The starting design was an antibody Fv that had no well-defined position on its target, a HigA family addiction module antitoxin from Enterococcus. The structures and binding effects described here may be plausible, but all were computed and none measured.

Target: MANKNGYDIEMSYVVAPGETLKEVAEELGLSHKDLAERLGITPKTISKIVNGTAPITPETALKLERVLGISSNFWNQLELNYRENLTEARVLQGTYSK

Starting design: VH: QVQLQESGPGLVKPSETLSLTCTVSGFSIGSYSWHWVRQAPGKGLEWLGVITLSGDTTYNTPFTSRLTISVDTSKNQFSLKLSSVTAADTAVYYCARHDSMIIDHWGQGTLVTVSS VL: EIVLTQSPDFQSVTPKEKVTITCRASQSVDSFLHWYQQKPDQSPKLLIKHANKLESGIPSRFSGSGSGTDFTLTINSLEAEDAATYYCQQYWDMPNTFGQGTKLEIK

Predicted starting complex, target first:
Amino acid sequence: MANKNGYDIEMSYVVAPGETLKEVAEELGLSHKDLAERLGITPKTISKIVNGTAPITPETALKLERVLGISSNFWNQLELNYRENLTEARVLQGTYSK
Amino acid sequence: QVQLQESGPGLVKPSETLSLTCTVSGFSIGSYSWHWVRQAPGKGLEWLGVITLSGDTTYNTPFTSRLTISVDTSKNQFSLKLSSVTAADTAVYYCARHDSMIIDHWGQGTLVTVSS
Amino acid sequence: EIVLTQSPDFQSVTPKEKVTITCRASQSVDSFLHWYQQKPDQSPKLLIKHANKLESGIPSRFSGSGSGTDFTLTINSLEAEDAATYYCQQYWDMPNTFGQGTKLEIK
């Protein structure tokens, strides 16, 4: 059942790094409050990252490594991949919409 | 038991630097974040700033150019420096501990008077 | 900056009465709203954490409620020793802010 799902499939695979952080926190039983405290950042900032309205900065990636044991390079690469995929999807959407 | 004790001069001349130290006992200072809060006579509480366990500082907007908060882990102390003081900086100064996104322990407070 | 507005500024109260103090935030603070009691010439003391959780050692006549922007501190049978100034405080975002305070005096 192939239609224009190429674009839809690409958009469905565009996952913000905050979604990955949310999944990891859930597996570890950590709330947004717990993350904010352990990372030394505000609950508002954690909420924005988890909801996808703020990026994981390189500084935050370093803190995540110290707190969660997951390399800062992993988080930085997630952000890079997210930005590339989002840009590619916008280009495809803009091409078809014109 | 966590205890916080402010120390420093009670009188500071205008235009000089107000300097206070908070001595922490009961816990390692590197395990928590630490706040300074002040209260002008007859007025409410005013948050000045925080230093996090990672050493990052955040200051309340009016104080960003005049305030420095620092930690000395070897002495289990953190400090406040407020430059270019005026009479408006006369207040009781509190140091306080931050745990679980709550300020849960306060020092006794020390009055600092800015007067010539 | 998140502004916290308390109401009333001042209230003269009779022992045994129920007292209600409100705190309204200029934007949502979720549940990161805390209440402190400050008696004359004393340091603030934590009463209620995270909007509705009573701090250990605080009498059960104190309670808190609310979320988002509207919060309430309740004293359900005022004691003479409750004469103090009460502050709400948010720790949702920086800078941390306090309400202007509510002073309770005994009639």

Numbering runs sequentially along each chain and follows no antibody scheme. Binder residues are marked VH or VL, and unmarked residues belong to the target. Each trial was built on and compared with the parent sequence, the best design up to that point.

Trial 1 changed Q to Y at position 27 of VL, in CDR-L1, where the unsettled start left the glutamine's contacts unknown. Predicted binding was weaker. The variant could not be placed reliably either, so no contact explained the result.

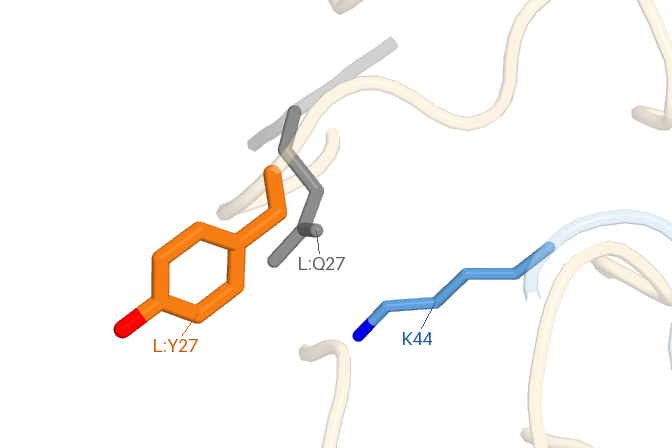
Q to Y at VL position 27 is shown with K44, with the old side chain gray, the new one orange and the target blue. Here and below, any dashes link polar atoms that lie close in one sampled model; the text follows the consensus of the predictions, so the two can differ.

Trial 2 changed the same glutamine, Q to W at position 27 of VL. Predicted binding came out weaker, and the placement remained uncertain. Neither aromatic ring seemed able to anchor the Fv from this position.

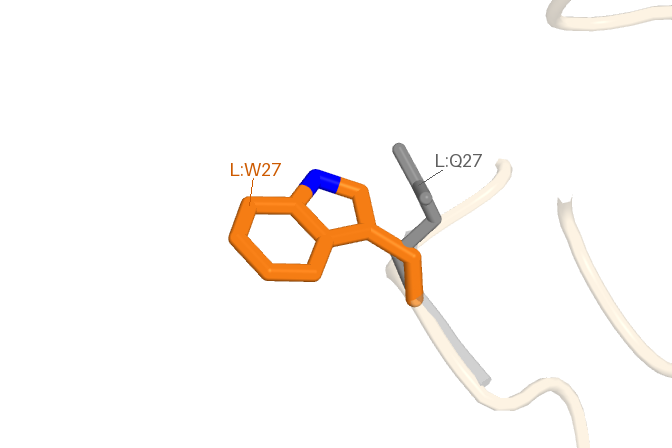
Q to W at VL position 27 is shown with the old binder laid onto the new pose and no target residue near enough to draw.

Trial 3 changed S to Q at position 54 of VH, in CDR-H2, where the serine had no assignable partners. Predicted binding was stronger, and the variant became the parent sequence. The Fv now sat on the G40–T42 loop and nearby helices. VH Q54 hydrogen-bonded to the R38 backbone and to R66, and lay against L39. Its longer side chain, ending in an amide that both donates and accepts hydrogen bonds, probably reached partners that serine could not.

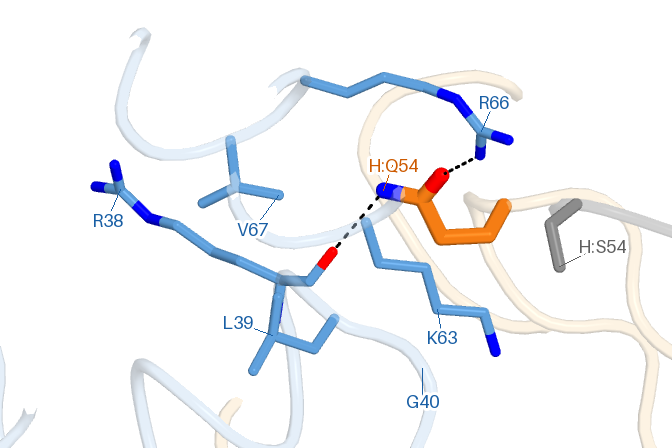
S to Q at VH position 54 is shown with target R38, L39, G40, K63, R66 and V67.

Trial 4 changed W to M at position 92 of VL, in CDR-L3. The tryptophan had rested on P43 and K44, its backbone hydrogen-bonded to that of K44. Predicted binding was much weaker. The Fv lost its defined placement, suggesting that a flexible chain could not replace the broad, rigid ring.

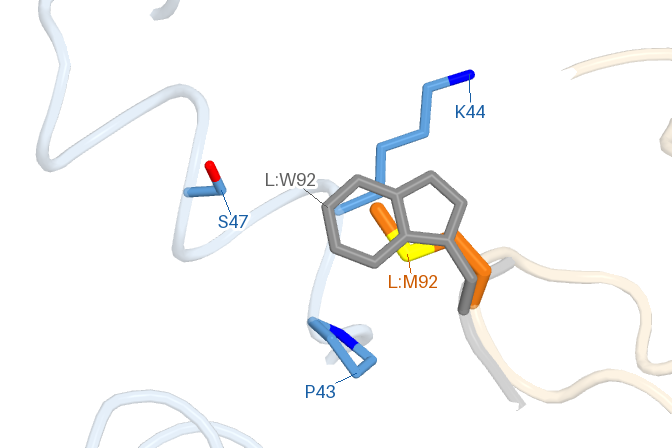
W to M at VL position 92 is shown with target P43, K44 and S47.

Trial 5 changed M to G at position 101 of VH, in CDR-H3, where methionine had nestled among K33, A36, E37 and P43. Binding was predicted to be weaker, and no reliable arrangement emerged. Glycine presumably left that space empty and may have loosened the loop.

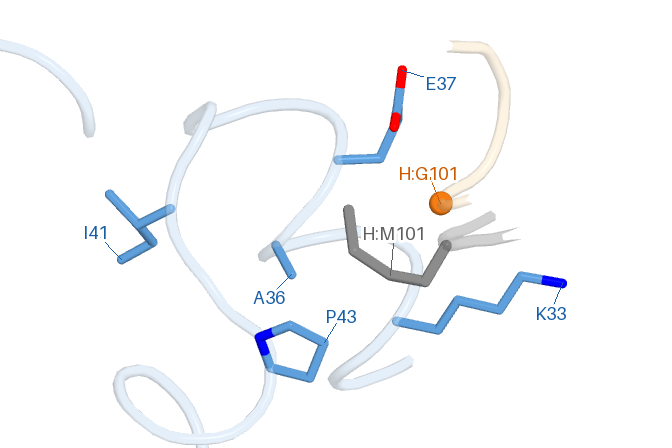
M to G at VH position 101 is shown with target K33, A36, E37, I41 and P43.

Trial 6 changed F to P at position 32 of VL, in CDR-L1, where phenylalanine had leaned on P43. Predicted binding became far weaker, with the orientation unresolved. Aromatic faces pair well with proline rings such as P43, and the change likely cost that pairing while also constraining the binder's backbone.

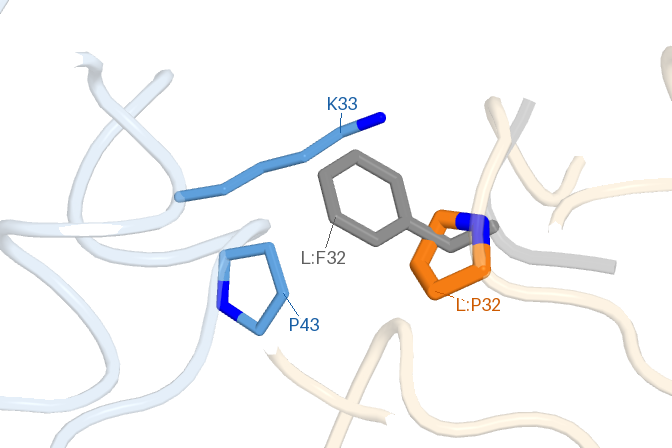
F to P at VL position 32 is shown with target K33 and P43.

Trial 7 combined F to Y at position 32 and M to Y at position 94, both in VL. The old residues had touched P43 and T42, respectively. Predicted binding was much stronger, and both changes entered the parent sequence. VL Y32 kept P43 and also reached K33, while VL Y94, in CDR-L3, stayed against T42. The tyrosines may have covered this surface more fully, but neither change was tested alone, so the credit could not be divided.

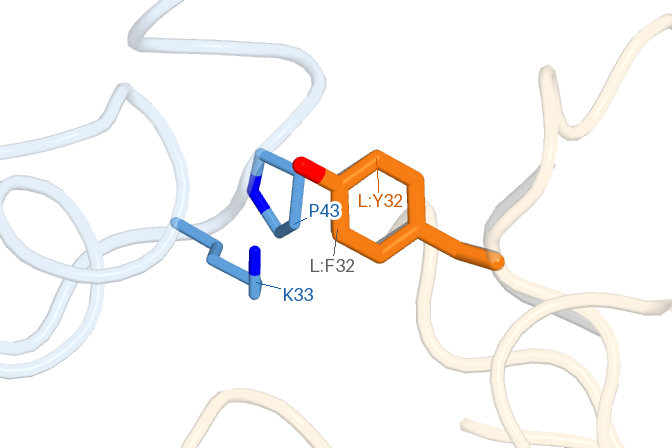
F to Y at VL position 32 is shown with target K33 and P43.

Trial 8 changed Q to E at position 54 of VH, replacing the glutamine that engaged R38, L39 and R66. The result was much weaker predicted binding. Glutamate formed a salt bridge with R66 but gave up R38 and L39, and VH M101 and VL H50 both lost touch with K33. A carboxylate cannot donate a hydrogen bond to a backbone carbonyl, which may be why the neutral amide suited this site better despite the nearby arginine.

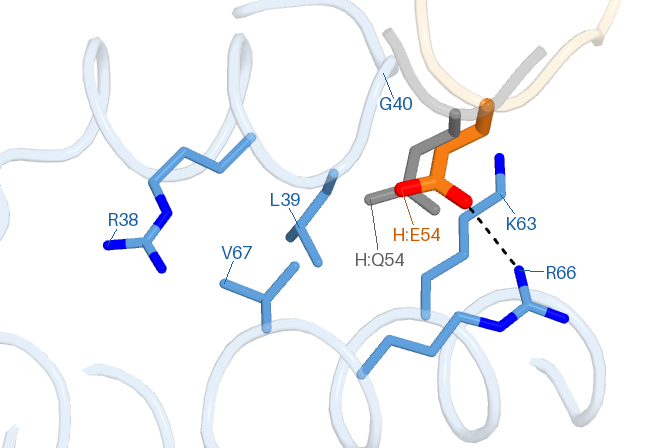
Q to E at VH position 54 is shown with target R38, L39, G40, K63, R66 and V67.

Trial 9 changed Y to G at position 94 of VL, removing the ring that lay on T42. Predicted binding was far weaker. Glycine only grazed T42, and contacts shifted across VH. VH T52 left G40, VH Q54 left L39, and VH D56 switched its salt bridge from K63 to R66. New contacts, VH L53 against E37 and a hydrogen bond from VH S100 to D34, apparently did not compensate. The tyrosine probably helped set the angle of the whole Fv.

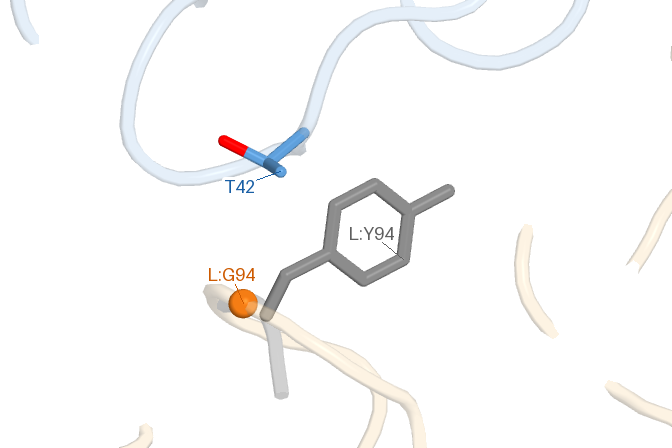
Y to G at VL position 94 is shown with target T42.

Trial 10 changed Y to M at position 91 of VL, a CDR-L3 residue that had only brushed P43. Predicted binding was stronger, and the change was carried into the parent sequence. Methionine's contact with P43 was just as marginal, but VL Q27 gained a hydrogen bond to K44 while VL H50 parted from K33. The local contacts did not explain the gain, though a small adjustment of the loops might have contributed.

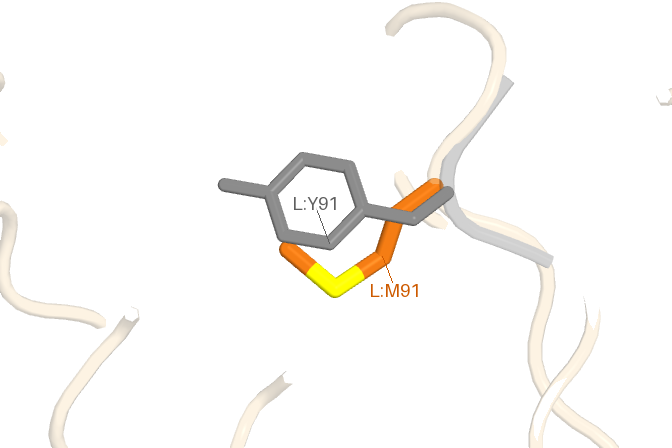
Y to M at VL position 91 is shown with no target residue near enough to draw.

Trial 11 changed Y to D at position 32 of VL, where tyrosine had spanned K33 and P43. Binding was predicted to be much weaker, and the complex was no longer well defined. Although aspartate could in principle pair with K33, its short, charged side chain was probably a poor cover for P43.

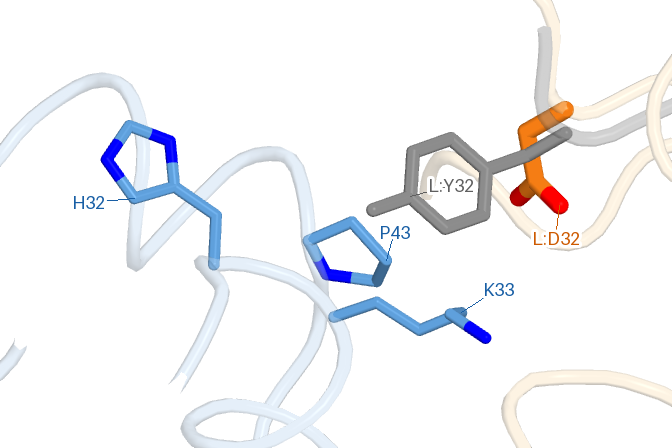
Y to D at VL position 32 is shown with target H32, K33 and P43, with the variant laid onto the earlier pose.

Trial 12 changed Y to Q at position 32 of VL, replacing the same ring beside K33 and P43. Predicted binding was again far weaker, with no dependable placement. Since glutamine is neutral, charge alone could not account for the losses here. Proline, aspartate and glutamine all lack an aromatic ring, the likeliest common cause.

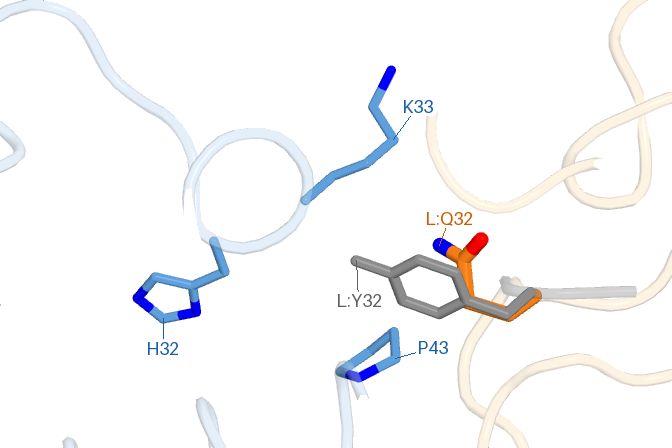
Y to Q at VL position 32 is shown with target H32, K33 and P43, with the variant laid onto the earlier pose.

Trial 13 changed D to I at position 56 of VH, in CDR-H2. The aspartate had formed a salt bridge with K63 while sitting near the similarly charged E59. Predicted binding turned out much weaker. Isoleucine merely skimmed L39, G40 and K63, and VH Q54 lost its contact with L39 and its hydrogen bond to R66. The salt bridge seemed to outweigh any repulsion from E59, perhaps partly by holding the loop in place.

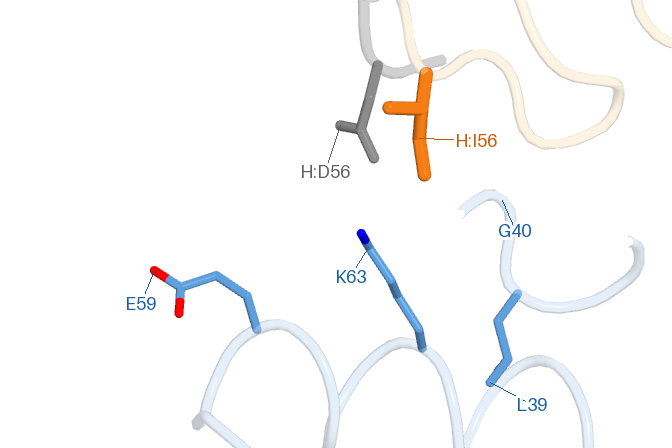
D to I at VH position 56 is shown with target L39, G40, E59 and K63.

Trial 14 changed M to K at position 101 of VH, the residue set among K33, A36, E37 and P43. Predicted binding was far weaker, and the Fv's position became uncertain. Despite the neighboring E37, lysine probably paid for burying a charge near A36 and P43, and may have been repelled by K33.

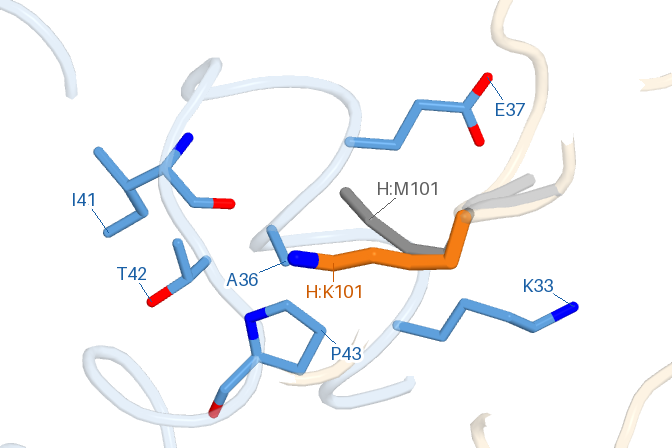
M to K at VH position 101 is shown with target K33, A36, E37 and I41–P43, with the variant laid onto the earlier pose.

Trial 15 paired T to L at position 52 of VH, in CDR-H2, with W to G at position 92 of VL. Threonine had rested on G40, while tryptophan had covered P43, K44 and S47 and shared a backbone hydrogen bond with K44. Together the changes made predicted binding much weaker and left no trustworthy placement. Losing the ring was a plausible cause, given trial 4, but the leucine's effect could not be separated.

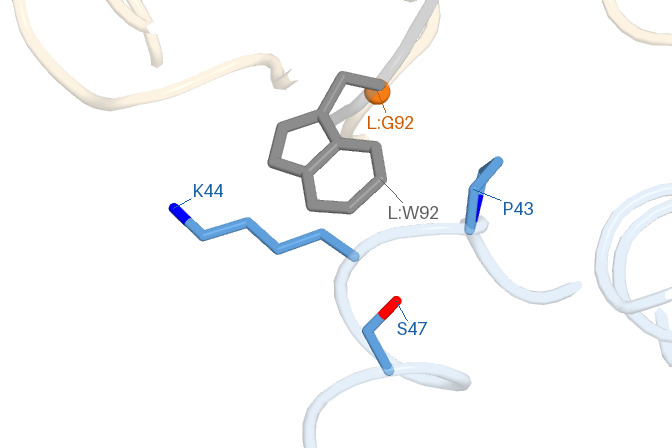
W to G at VL position 92 is shown with target P43, K44 and S47.

The best design overall came from trial 10, with a well-defined modelled interface and much stronger predicted binding than the start. It carried S to Q at position 54 of VH and, in VL, F to Y at position 32, Y to M at position 91 and M to Y at position 94.

Final design: VH: QVQLQESGPGLVKPSETLSLTCTVSGFSIGSYSWHWVRQAPGKGLEWLGVITLQGDTTYNTPFTSRLTISVDTSKNQFSLKLSSVTAADTAVYYCARHDSMIIDHWGQGTLVTVSS VL: EIVLTQSPDFQSVTPKEKVTITCRASQSVDSYLHWYQQKPDQSPKLLIKHANKLESGIPSRFSGSGSGTDFTLTINSLEAEDAATYYCQQMWDYPNTFGQGTKLEIK

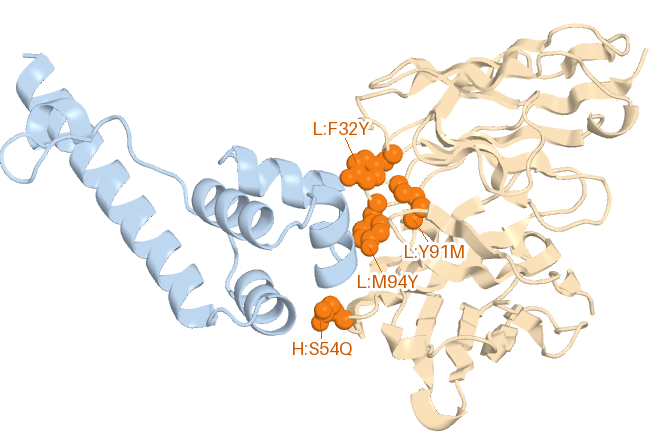
The final complex is shown with the target pale blue, the binder pale orange and the side chains that differ from the start as orange spheres.

The predictions favored aromatic cover around T42, P43 and K44: tyrosine at VL 32, tryptophan at VL 92 and tyrosine at VL 94. Beside these, they favored methionine at VH 101 to fill the space among K33, A36, E37 and P43, and methionine over tyrosine at VL 91 for less clear reasons. CDR-H2 did best with a neutral amide at VH 54, linking the R38 backbone and R66, and an acid at VH 56 facing K63. The final model also placed VH T52 on G40, hydrogen-bonded VL Q27 to K44 and the VH S100 backbone to E37, and salt-bridged VL D93 to K44, though the worth of these contacts was not isolated. The predictions disfavored removing the interface rings, placing glycine or lysine at VH 101, making VH 54 acidic, trading the acid at VH 56 for isoleucine and, at least in the starting design, putting a large aromatic at VL 27.